Editing an antibody Fv against a DUF2188 domain-containing protein from Oerskovia

Starting design: VH: QVQLVQSGAEVKKPGSSVKVSCKASGGDLWLVAVSWVRQAPGQGLEWMGGIILVLGTINYAQKFQGRVTITADESTSTAYMELSSLRSEDTAVYYCARAGSGNAPFITVSSTSLGIWGQGTTVTVSS VL: QSALTQPASVSASPGQSITISCTGTSSDVENLKRVSWYQQHPGKAPKLLIFDVSNRQSGVSHRFSGSKSGNTASLTISGLQAEDEADYYCASATKSKQVVFGTGTKVTVL

Target, possibly one domain of the full protein: MDVIETFPEDNIWKNRRQRDAMAFAVFDTRAEAVVAGREVAIREGAEHVVRDLDGTIRERTSYGDDPHVRE

Predicted structure:
């Protein structure tokens, strides 16, 4: 299952596909990054993981359990 | 390649409205910041506002609050800017621009990182 | 007026280096950490050169570099060439999610 990670780095909030080295989006706030990361995960049928500053996973939601999660 | 194609030039009378379209081809507008920027003859760049569809947010420049309406249609990959109560000083080239570029590895929400620009739409306001 | 002030003009001879400053007022532009720079030739749309202070956009010559100190961002053009003659703008966001363009700088190659 693909994973979309939302995480803080360098005093900003980023979204990254777990397989990629580079973030695909950056935001000033956690709230914005979480919304965008969730929407990407929903569209891709992926798992959405939100990490804390220490790397700990604080939220984990799967959108890929239903084979009809695609547009 | 992502391109932004804007609607054609317009000549308007004072007091009327203009609506400019900006269609993305080769990509969509869902996850990017899209801004509208104008430039009066011989003048600098002026940000009018922007939209981020994935966040459901729209921000308007304070100068244009109440006169500008920015919308977008994700299904057609088209953004719109409507400016009402037109005056002669609204004569300008109006640009749409989006974050990132066709080659950029990631998207930013900052409307200051506008890597892709439309060709511009000249709006002339005269009686 | 604009909260981002640039010199009105800068000129130098081919091969020289120039620096264009972009200075913000403290209350509205504390977000200079994401300053961008644009080049605009007459009759053309602006072209993004630098984003996030110092990151060069894809396809932009290494002769262009960006930096920041305090409330002043700088664009440096080294090895100045005739085609660098253009207008240059900085841009930044305010705390209230407003975007501000700088006053613009005309670069003349002598």
């Amino acid at each position: 299952m693909d994973v979309i990670e939302t995480f803080p780095e360098d005093n900003i909030w980023k979204n990254r596909r777990q397989r990629d080295a580079m973030a695909f989006a950056v935001f000033d706030t956690r709230a914005e990054a979480v919304v965008a990361g969730r929407e990407v995960a929903i569209r891709e049928g992926a798992e959405h993981v939100v990490r804390d500053l220490d790397g700990t996973i604080r939220e984990r939601t799967s959108y890929g359990d239903d084979p009809h999660v695609r547009e | 390649q992502v391109q932004l194609v804007q609607s054609g030039a317009e000549v308007k009378k004072p007091g009327s409205s203009v609506k400019v379209s900006c269609k993305a081809s080769g990509g969509d507008l869902w996850l990017v910041a899209v801004s509208w920027v104008r430039q009066a003859p011989g003048q600098g760049l002026e940000w009018m506002g922007g939209i981020i569809l994935v966040l459901g947010t729209i921000n308007y420049a304070q100068k244009f609050q109440g006169r500008v309406t920015i919308t977008a249609d994700e299904s057609t990959s088209t953004a719109y800017m409507e400016l009402s109560s037109l005056r002669s000083e609204d004569t300008a080239v109006y640009y749409c621009a989006r974050a990132g570029s066709g080659n950029a590895p990631f998207i930013t929400v900052s409307s200051t990182s506008l890597g892709i620009w439309g060709q511009g739409t000249t709006v002339t306001v005269s009686s | 007026q604009s909260a981002l002030t640039q010199p009105a003009s800068v000129s130098a001879s081919p091969g020289q280096s120039i620096t264009i400053s972009c200075t913000g007022t403290s209350s509205d532009v504390e977000n200079l950490k994401r300053v961008s720079w644009y080049q605009q030739h007459p009759g053309k749309a602006p072209k993004l050169l630098i984003f996030d202070v110092s990151n060069r956009q894809s396809g932009v010559s290494h002769r262009f570099s960006g930096s920041k100190s305090g409330n002043t961002a700088s664009l440096t053009i080294s090895g100045l060439q005739a085609e660098d003659e253009a207008d240059y703008y900085c841009a930044s966001a305010t705390k209230s999610k407003q975007v501000v363009f700088g006053t613009g700088t005309k670069v003349t190659v002598l």

The starting Fv sat across a helix and a strand of the target. Along the helix, heavy-chain W30 lay against E39, V40 and R43, heavy-chain V54 against A36 and E39, and heavy-chain L55 against E32, V35 and A36, also reaching F27 on the strand. Heavy-chain L31 touched target F24. In CDR-H3, F106 covered target A23 and F24, I107 made backbone hydrogen bonds with F24 and V26, and V109 rested on F27. Salt bridges joined heavy-chain E74 to target R43, light-chain R34 to target D28, and light-chain K97 to target E32.

All structures and changes in binding described here came from computation, not measurement. Residues are numbered sequentially along each chain. Each variant was built on and compared with the best design so far, called the reference.

1. Heavy-chain F106R+T108S left predicted affinity about the same. In CDR-H3, position 106 traded its aromatic contact with target A23 and F24 for a salt bridge to target D28, and position 108 lost a faint touch on V26. The pose shifted, giving heavy-chain P105 a backbone hydrogen bond to target V26 and bringing A104 and I107 onto target A23 and F27, respectively. Gains and losses may have cancelled, and the starting design remained the reference.

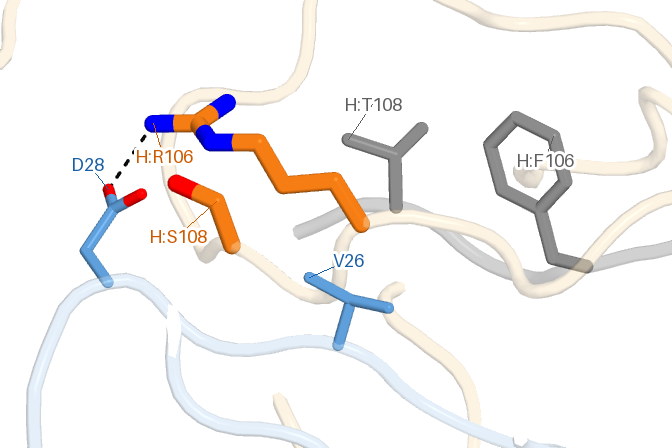
Heavy-chain F106R+T108S near target V26 and D28, with the old binder laid onto the new pose, old side chains in gray, new ones in orange and target residues in blue. Dashes in these pictures mark polar contacts in a single prediction; the description keeps to bonds found in a majority of the models.

2. Heavy-chain W30H plus light-chain K97R was predicted to destabilize the complex. The tryptophan in CDR-H1 had spanned target E39, V40 and R43, whereas histidine only grazed E39, and heavy-chain L31 came off target F24. Since the light-chain arginine preserved the salt bridge to target E32, the smaller, more polar ring was the likelier cause. Neither edit was kept.

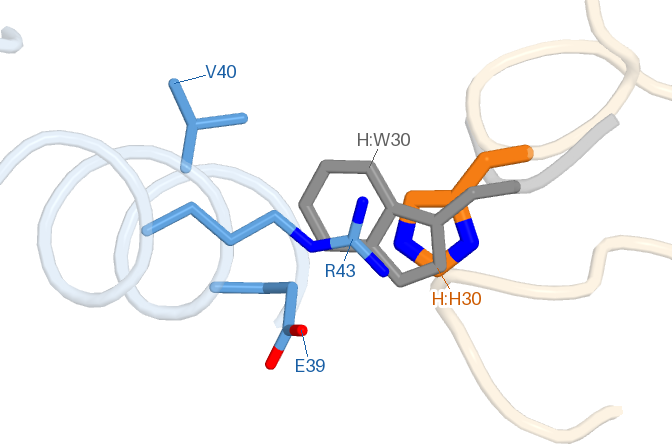
Heavy-chain W30H beside target E39, V40 and R43.

3. With heavy-chain L55P plus light-chain K97M, the Fv was far less likely to bind, by the model. No reliable pose emerged, so only the old contacts offered clues. The CDR-H2 leucine had nestled among target F27, E32, V35 and A36, and proline is shorter and constrains the backbone. Methionine could not replace the lysine's charge opposite target E32. Either loss could have mattered, and the pair was dropped.

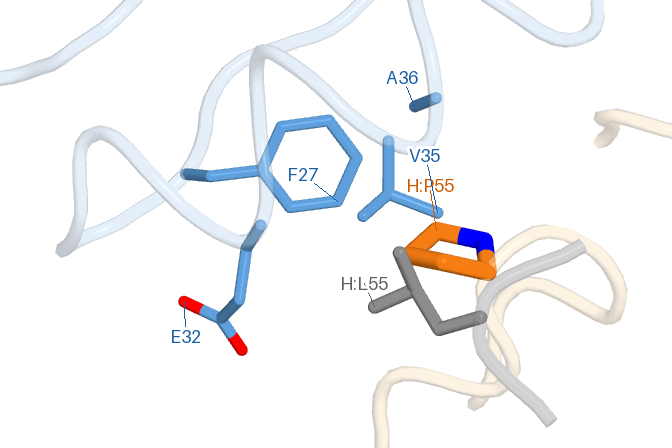
Heavy-chain L55P with target F27, E32, V35 and A36.

4. Heavy-chain L31G+F106E was predicted to be harmless but brought no gain. Both side-chain contacts with target F24 disappeared, although E106 hydrogen-bonded to it through the backbone. In a shifted pose, heavy-chain P105 and I107 settled on target V26 and A25, and heavy-chain D28 paired with target R43, while CDR-H2 lost contact with A36 and E32. The original hydrophobic cover on F24 therefore seemed replaceable. The reference stood.

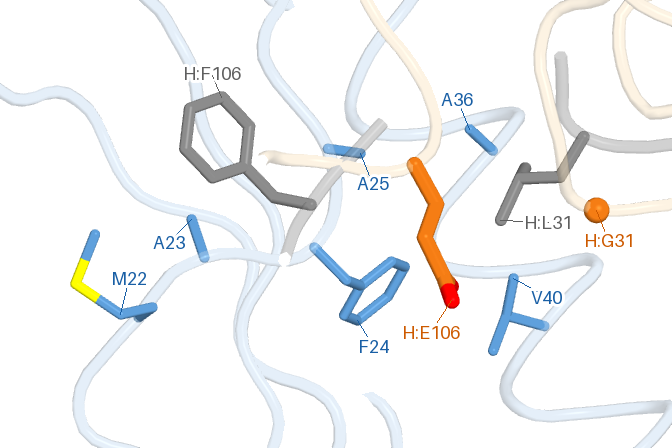
Heavy-chain L31G+F106E near target A23, F24 and A25.

5. Heavy-chain I107L plus light-chain K33R made little difference to the modelled interface. Leucine kept the backbone bonds to target F24 and V26 and added packing on A25 and F27. In CDR-L1, a lysine that had brushed target N11 became an arginine paired with target D28. The pose moved, and heavy-chain W30 left the helix, but L31 took over at target E39 and R43, and heavy-chain D28 bridged to R43. That exchange may explain the even result. The edits were not retained.

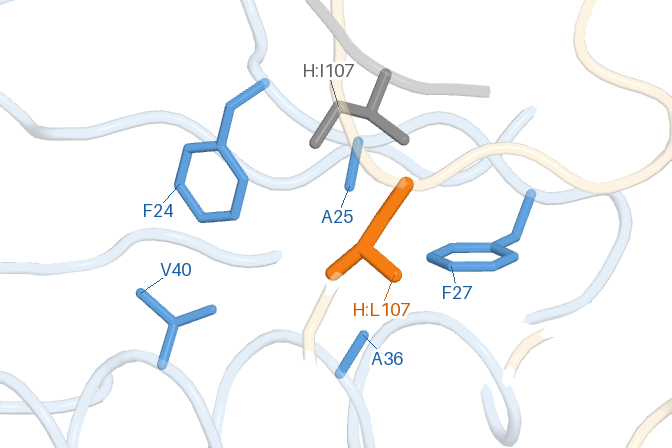
Heavy-chain I107L next to target F24, A25 and F27.

6. Heavy-chain I107V+T108I was predicted neither to stabilize nor to destabilize the complex. Valine still bonded to the target strand through its backbone, now at F24 and A25 instead of F24 and V26. Isoleucine turned the threonine's slight contact with target V26 into real packing, which suits a nonpolar neighbour but yielded no net benefit. The reference was unchanged.

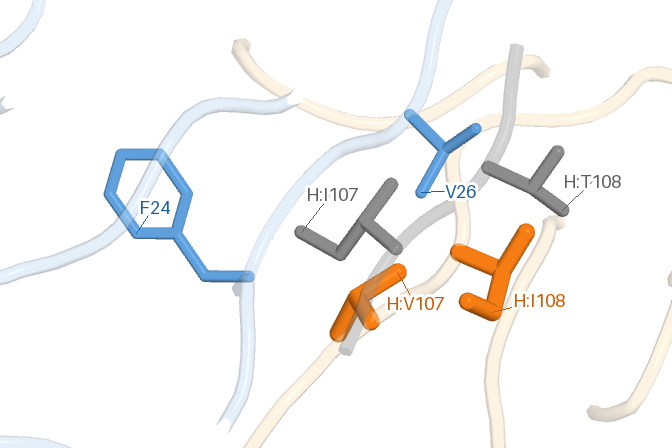
Heavy-chain I107V+T108I alongside target F24 and V26.

7. The modelled interface deteriorated sharply with heavy-chain V54Q+V109L. Glutamine did not hold the valine's place on target A36 and E39, and leucine at 109 no longer met F27. As the pose shifted, heavy-chain L31 lost target F24, L55 lost E32, and the bridge from heavy-chain E74 to target R43 broke. A long polar side chain plausibly fitted poorly against the small A36, though the bulkier leucine may have shared the blame. Both were discarded.

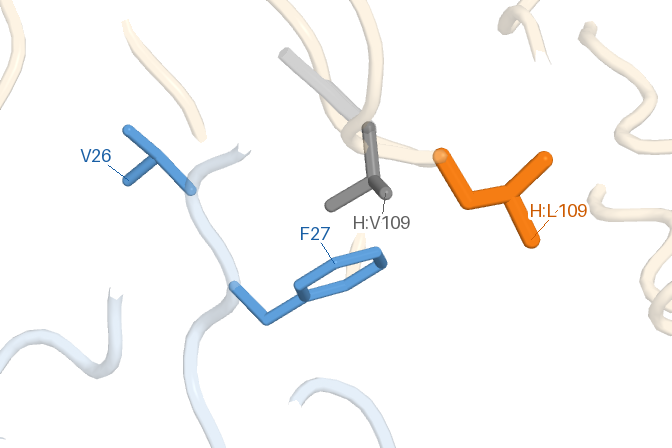
Heavy-chain V109L near target V26 and F27.

8. Predicted affinity was much lower for heavy-chain V54R+L55K, and the complex could not be placed with confidence. Target E32 and E39 might seem to invite positive charges, but the valine and leucine had been packing on the stretch between them, including nonpolar V35 and A36. Long, charged side chains were probably costly to bury there. The reference stayed.

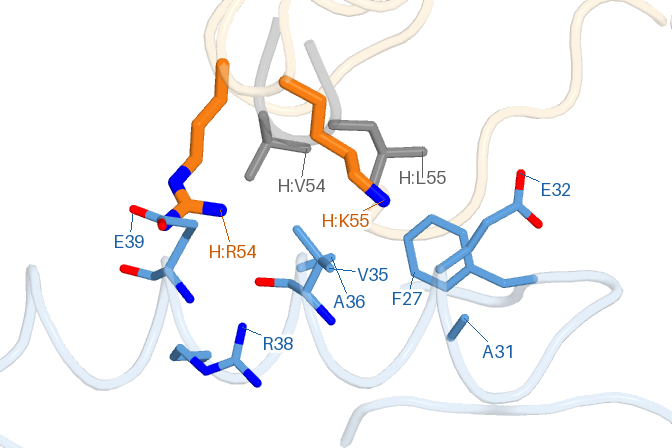
Heavy-chain V54R+L55K laid onto the earlier design's pose, with target E32, V35, A36 and E39.

9. Heavy-chain L31I plus light-chain K33R was predicted to be harmful. Isoleucine kept the leucine's contact with target F24 and added V40, while the light-chain arginine only skimmed target N11 and I12, without the salt bridge seen in variant 5. The contacts did not explain the decline, and the edits were left behind.

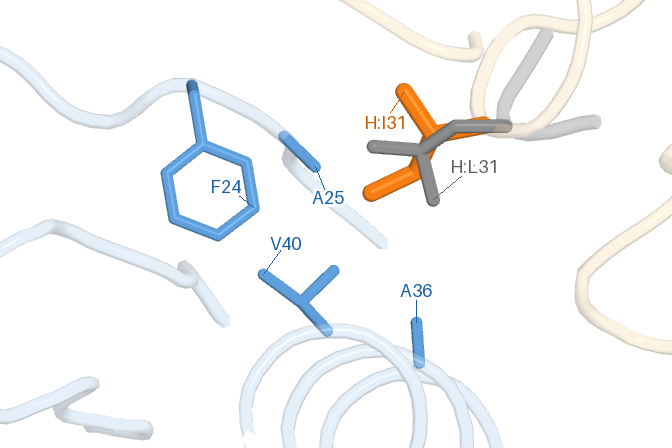
Heavy-chain L31I among target F24, A25, A36 and V40.

10. The modelled interface improved with heavy-chain A33P+F106R. Position 106 left target A23 and F24, and the arginine lay on V26 and bridged to target D28, whose bridge with light-chain R34 was lost. In the new pose, heavy-chain P105 hydrogen-bonded to the V26 backbone and I107 packed on target A25 and F27, while L55 released F27.

Position 33, in CDR-H1, had no stable target contact before or after, so any benefit from proline was presumably indirect, perhaps through loop shape. F106R had given no gain alongside T108S, and neither edit here was tried alone. This pair became the reference.

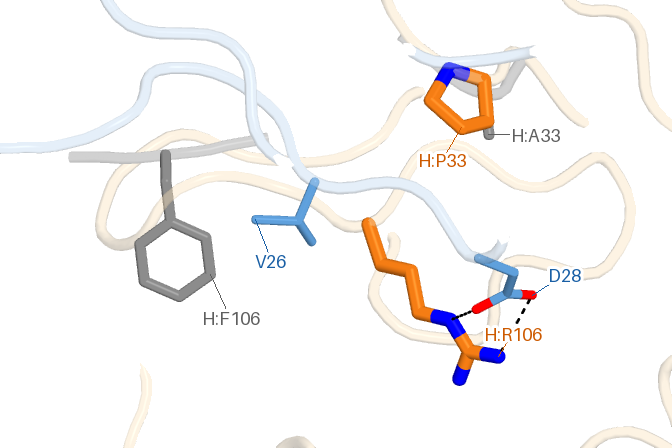
Heavy-chain A33P+F106R with target V26 and D28, the old binder laid onto the new pose.

11. Heavy-chain A104G+I107V lowered predicted affinity. The alanine had rested on target F24 and A25, and glycine made no lasting contact. Position 107 lost its packing on target A25 and F27 and its backbone bond to V26, retaining only a light touch on A23 and F24. Heavy-chain P105 and R106 also let go of V26, and the R106 bridge to target D28 broke. New contacts with target M22, A25 and F27 apparently did not compensate. A more flexible loop may have slipped along the strand, and the variant was set aside.

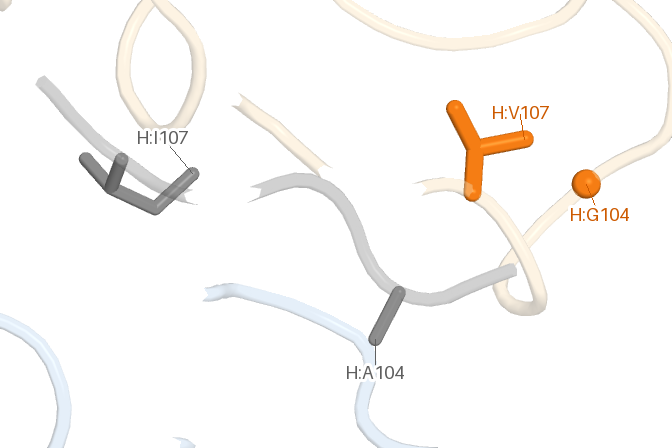
Heavy-chain A104G+I107V, with the old binder laid onto the new pose and no target residue near enough to draw.

12. Heavy-chain V54I+L55A was predicted to destabilize the complex severely, and no dependable pose was found. Both positions stayed hydrophobic, but isoleucine added bulk where valine had met target A36 and E39, and alanine removed most of the side chain that had covered E32, V35 and A36. This suggested that the helix required a particular shape as well as nonpolar character. Neither edit went forward.

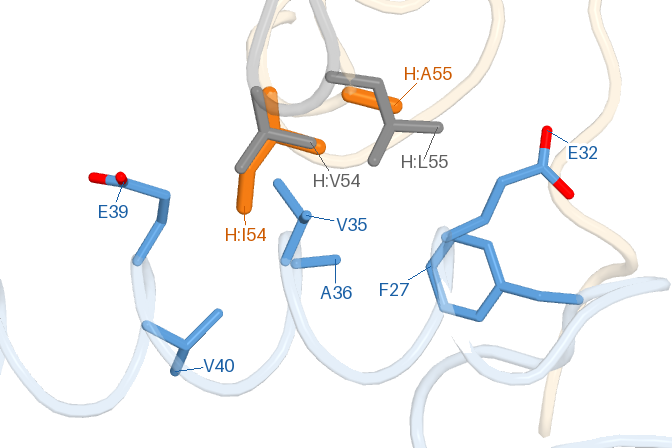
Heavy-chain V54I+L55A facing target E32, V35, A36 and E39.

13. Heavy-chain I107V+S111N was predicted to be helpful. Valine kept the backbone bond to target V26 and the packing on F27, giving up only A25. Position 111, further along CDR-H3, made no persistent target contact as serine or asparagine. The contacts did not account for the gain, and I107V had appeared in both a neutral and an unfavorable variant, so it could not be credited alone. Both edits entered the new reference.

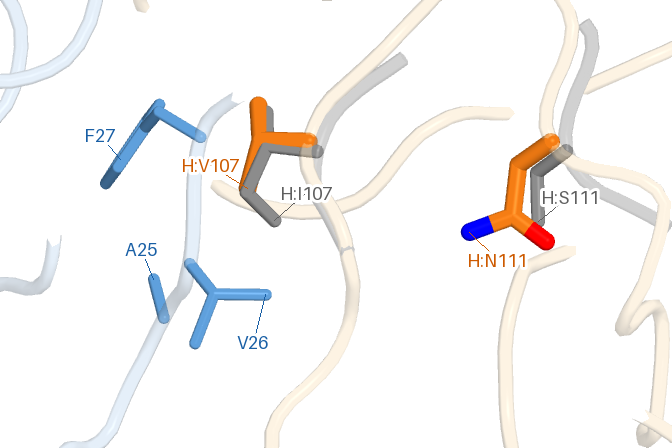
Heavy-chain I107V+S111N with target A25, V26 and F27.

14. Heavy-chain N103P+P105L was about as likely to bind as the reference, by the model. Position 103 went from no regular contact to grazing target A23. Leucine at 105 kept the backbone bond to target V26 and added bonding to F24, plausibly because it has the amide hydrogen that proline lacks. Heavy-chain D28 gained a bridge to target R43, while heavy-chain A104 came off F24. With no net advantage, the edits were not adopted.

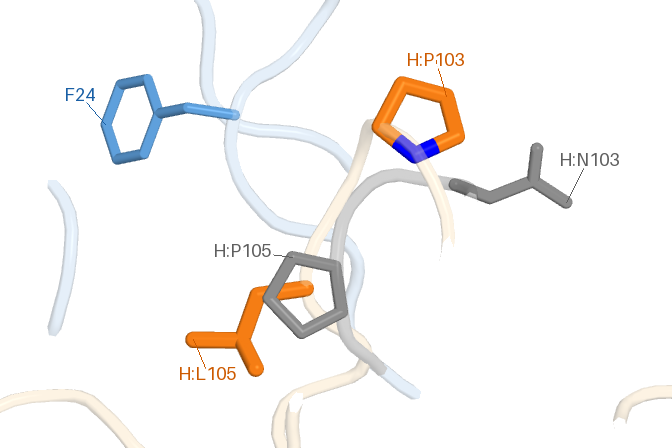
Heavy-chain N103P+P105L beside target F24.

15. Predicted affinity fell steeply with heavy-chain W30Y+R106M. Tyrosine retained target R43 but not the tryptophan's reach to E39 and V40. Uncharged methionine lost target D28 and V26 and merely brushed M22. The pose shifted, heavy-chain L55 regained target F27, A104 left F24, and P105 and V107 lost their backbone bonds to V26. Weakening the hold on helix and strand together probably explained the size of the drop. The reference was kept.

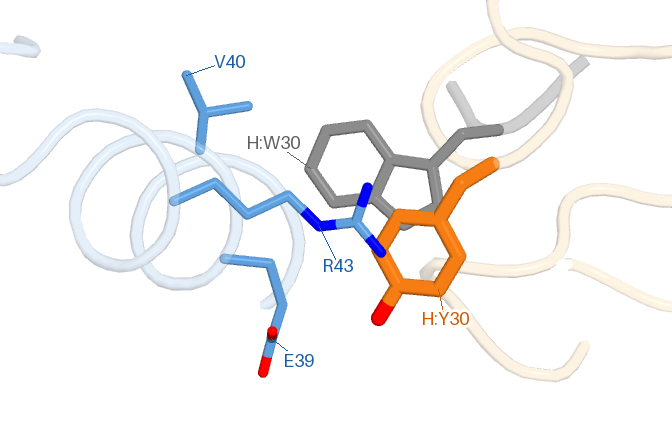
Heavy-chain W30Y with target E39, V40 and R43.

16. Heavy-chain A104G plus light-chain Q98Y was predicted to be very harmful. Glycine again gave up target F24 and A25, and position 98 in CDR-L3 had no steady target contact in either form. As in variant 11, the pose moved: heavy-chain L55 reached target F27, but P105 and R106 lost V26, and the R106 bridge to target D28 broke. The repeated pattern pointed to alanine helping to seat CDR-H3, although A104G was never tested alone. Both edits were rejected.

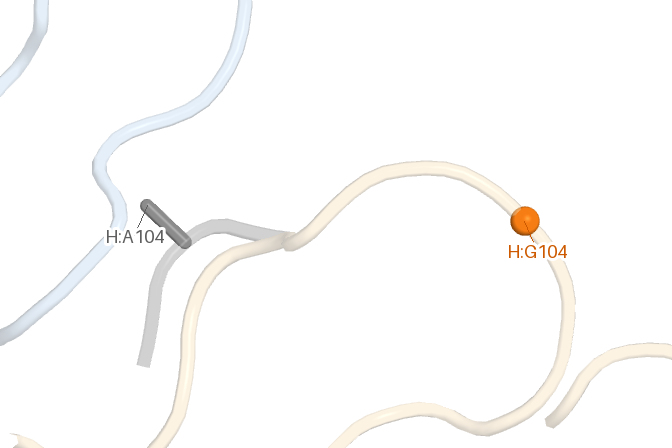
Heavy-chain A104G, with the old binder laid onto the new pose and no target residue close enough to show.

The best design overall was variant 13, carrying heavy-chain A33P+F106R+I107V+S111N and the original light chain. It was predicted to bind better than the start, with moderate confidence in the modelled interface.

Final design: VH: QVQLVQSGAEVKKPGSSVKVSCKASGGDLWLVPVSWVRQAPGQGLEWMGGIILVLGTINYAQKFQGRVTITADESTSTAYMELSSLRSEDTAVYYCARAGSGNAPRVTVSNTSLGIWGQGTTVTVSS VL: QSALTQPASVSASPGQSITISCTGTSSDVENLKRVSWYQQHPGKAPKLLIFDVSNRQSGVSHRFSGSKSGNTASLTISGLQAEDEADYYCASATKSKQVVFGTGTKVTVL

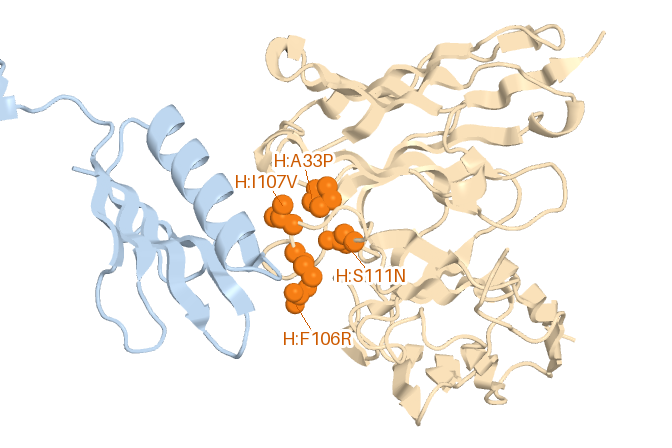
The whole final complex, with the target in pale blue, the binder in pale orange and side chains that differ from the start as orange spheres.

For this target, the predictions favored a close nonpolar fit on the helix: heavy-chain V54 and L55 over the patch around target V35 and A36, and a broad ring, heavy-chain W30, across E39, V40 and R43. On the strand they favored CDR-H3 backbone bonds to target V26 from heavy-chain positions 105 and 107, with alanine at 104 against F24 and A25 and an aliphatic residue at 107 against F27. Complementary charges completed the best design, with heavy-chain R106 at target D28, heavy-chain E74 at R43 and light-chain K97 at E32, although added salt bridges did not reliably raise predicted affinity.

With the caveat that every edit came in a pair, the predictions argued against charged, polar or reshaped side chains at heavy-chain 54 and 55, smaller rings at 30, and glycine at 104.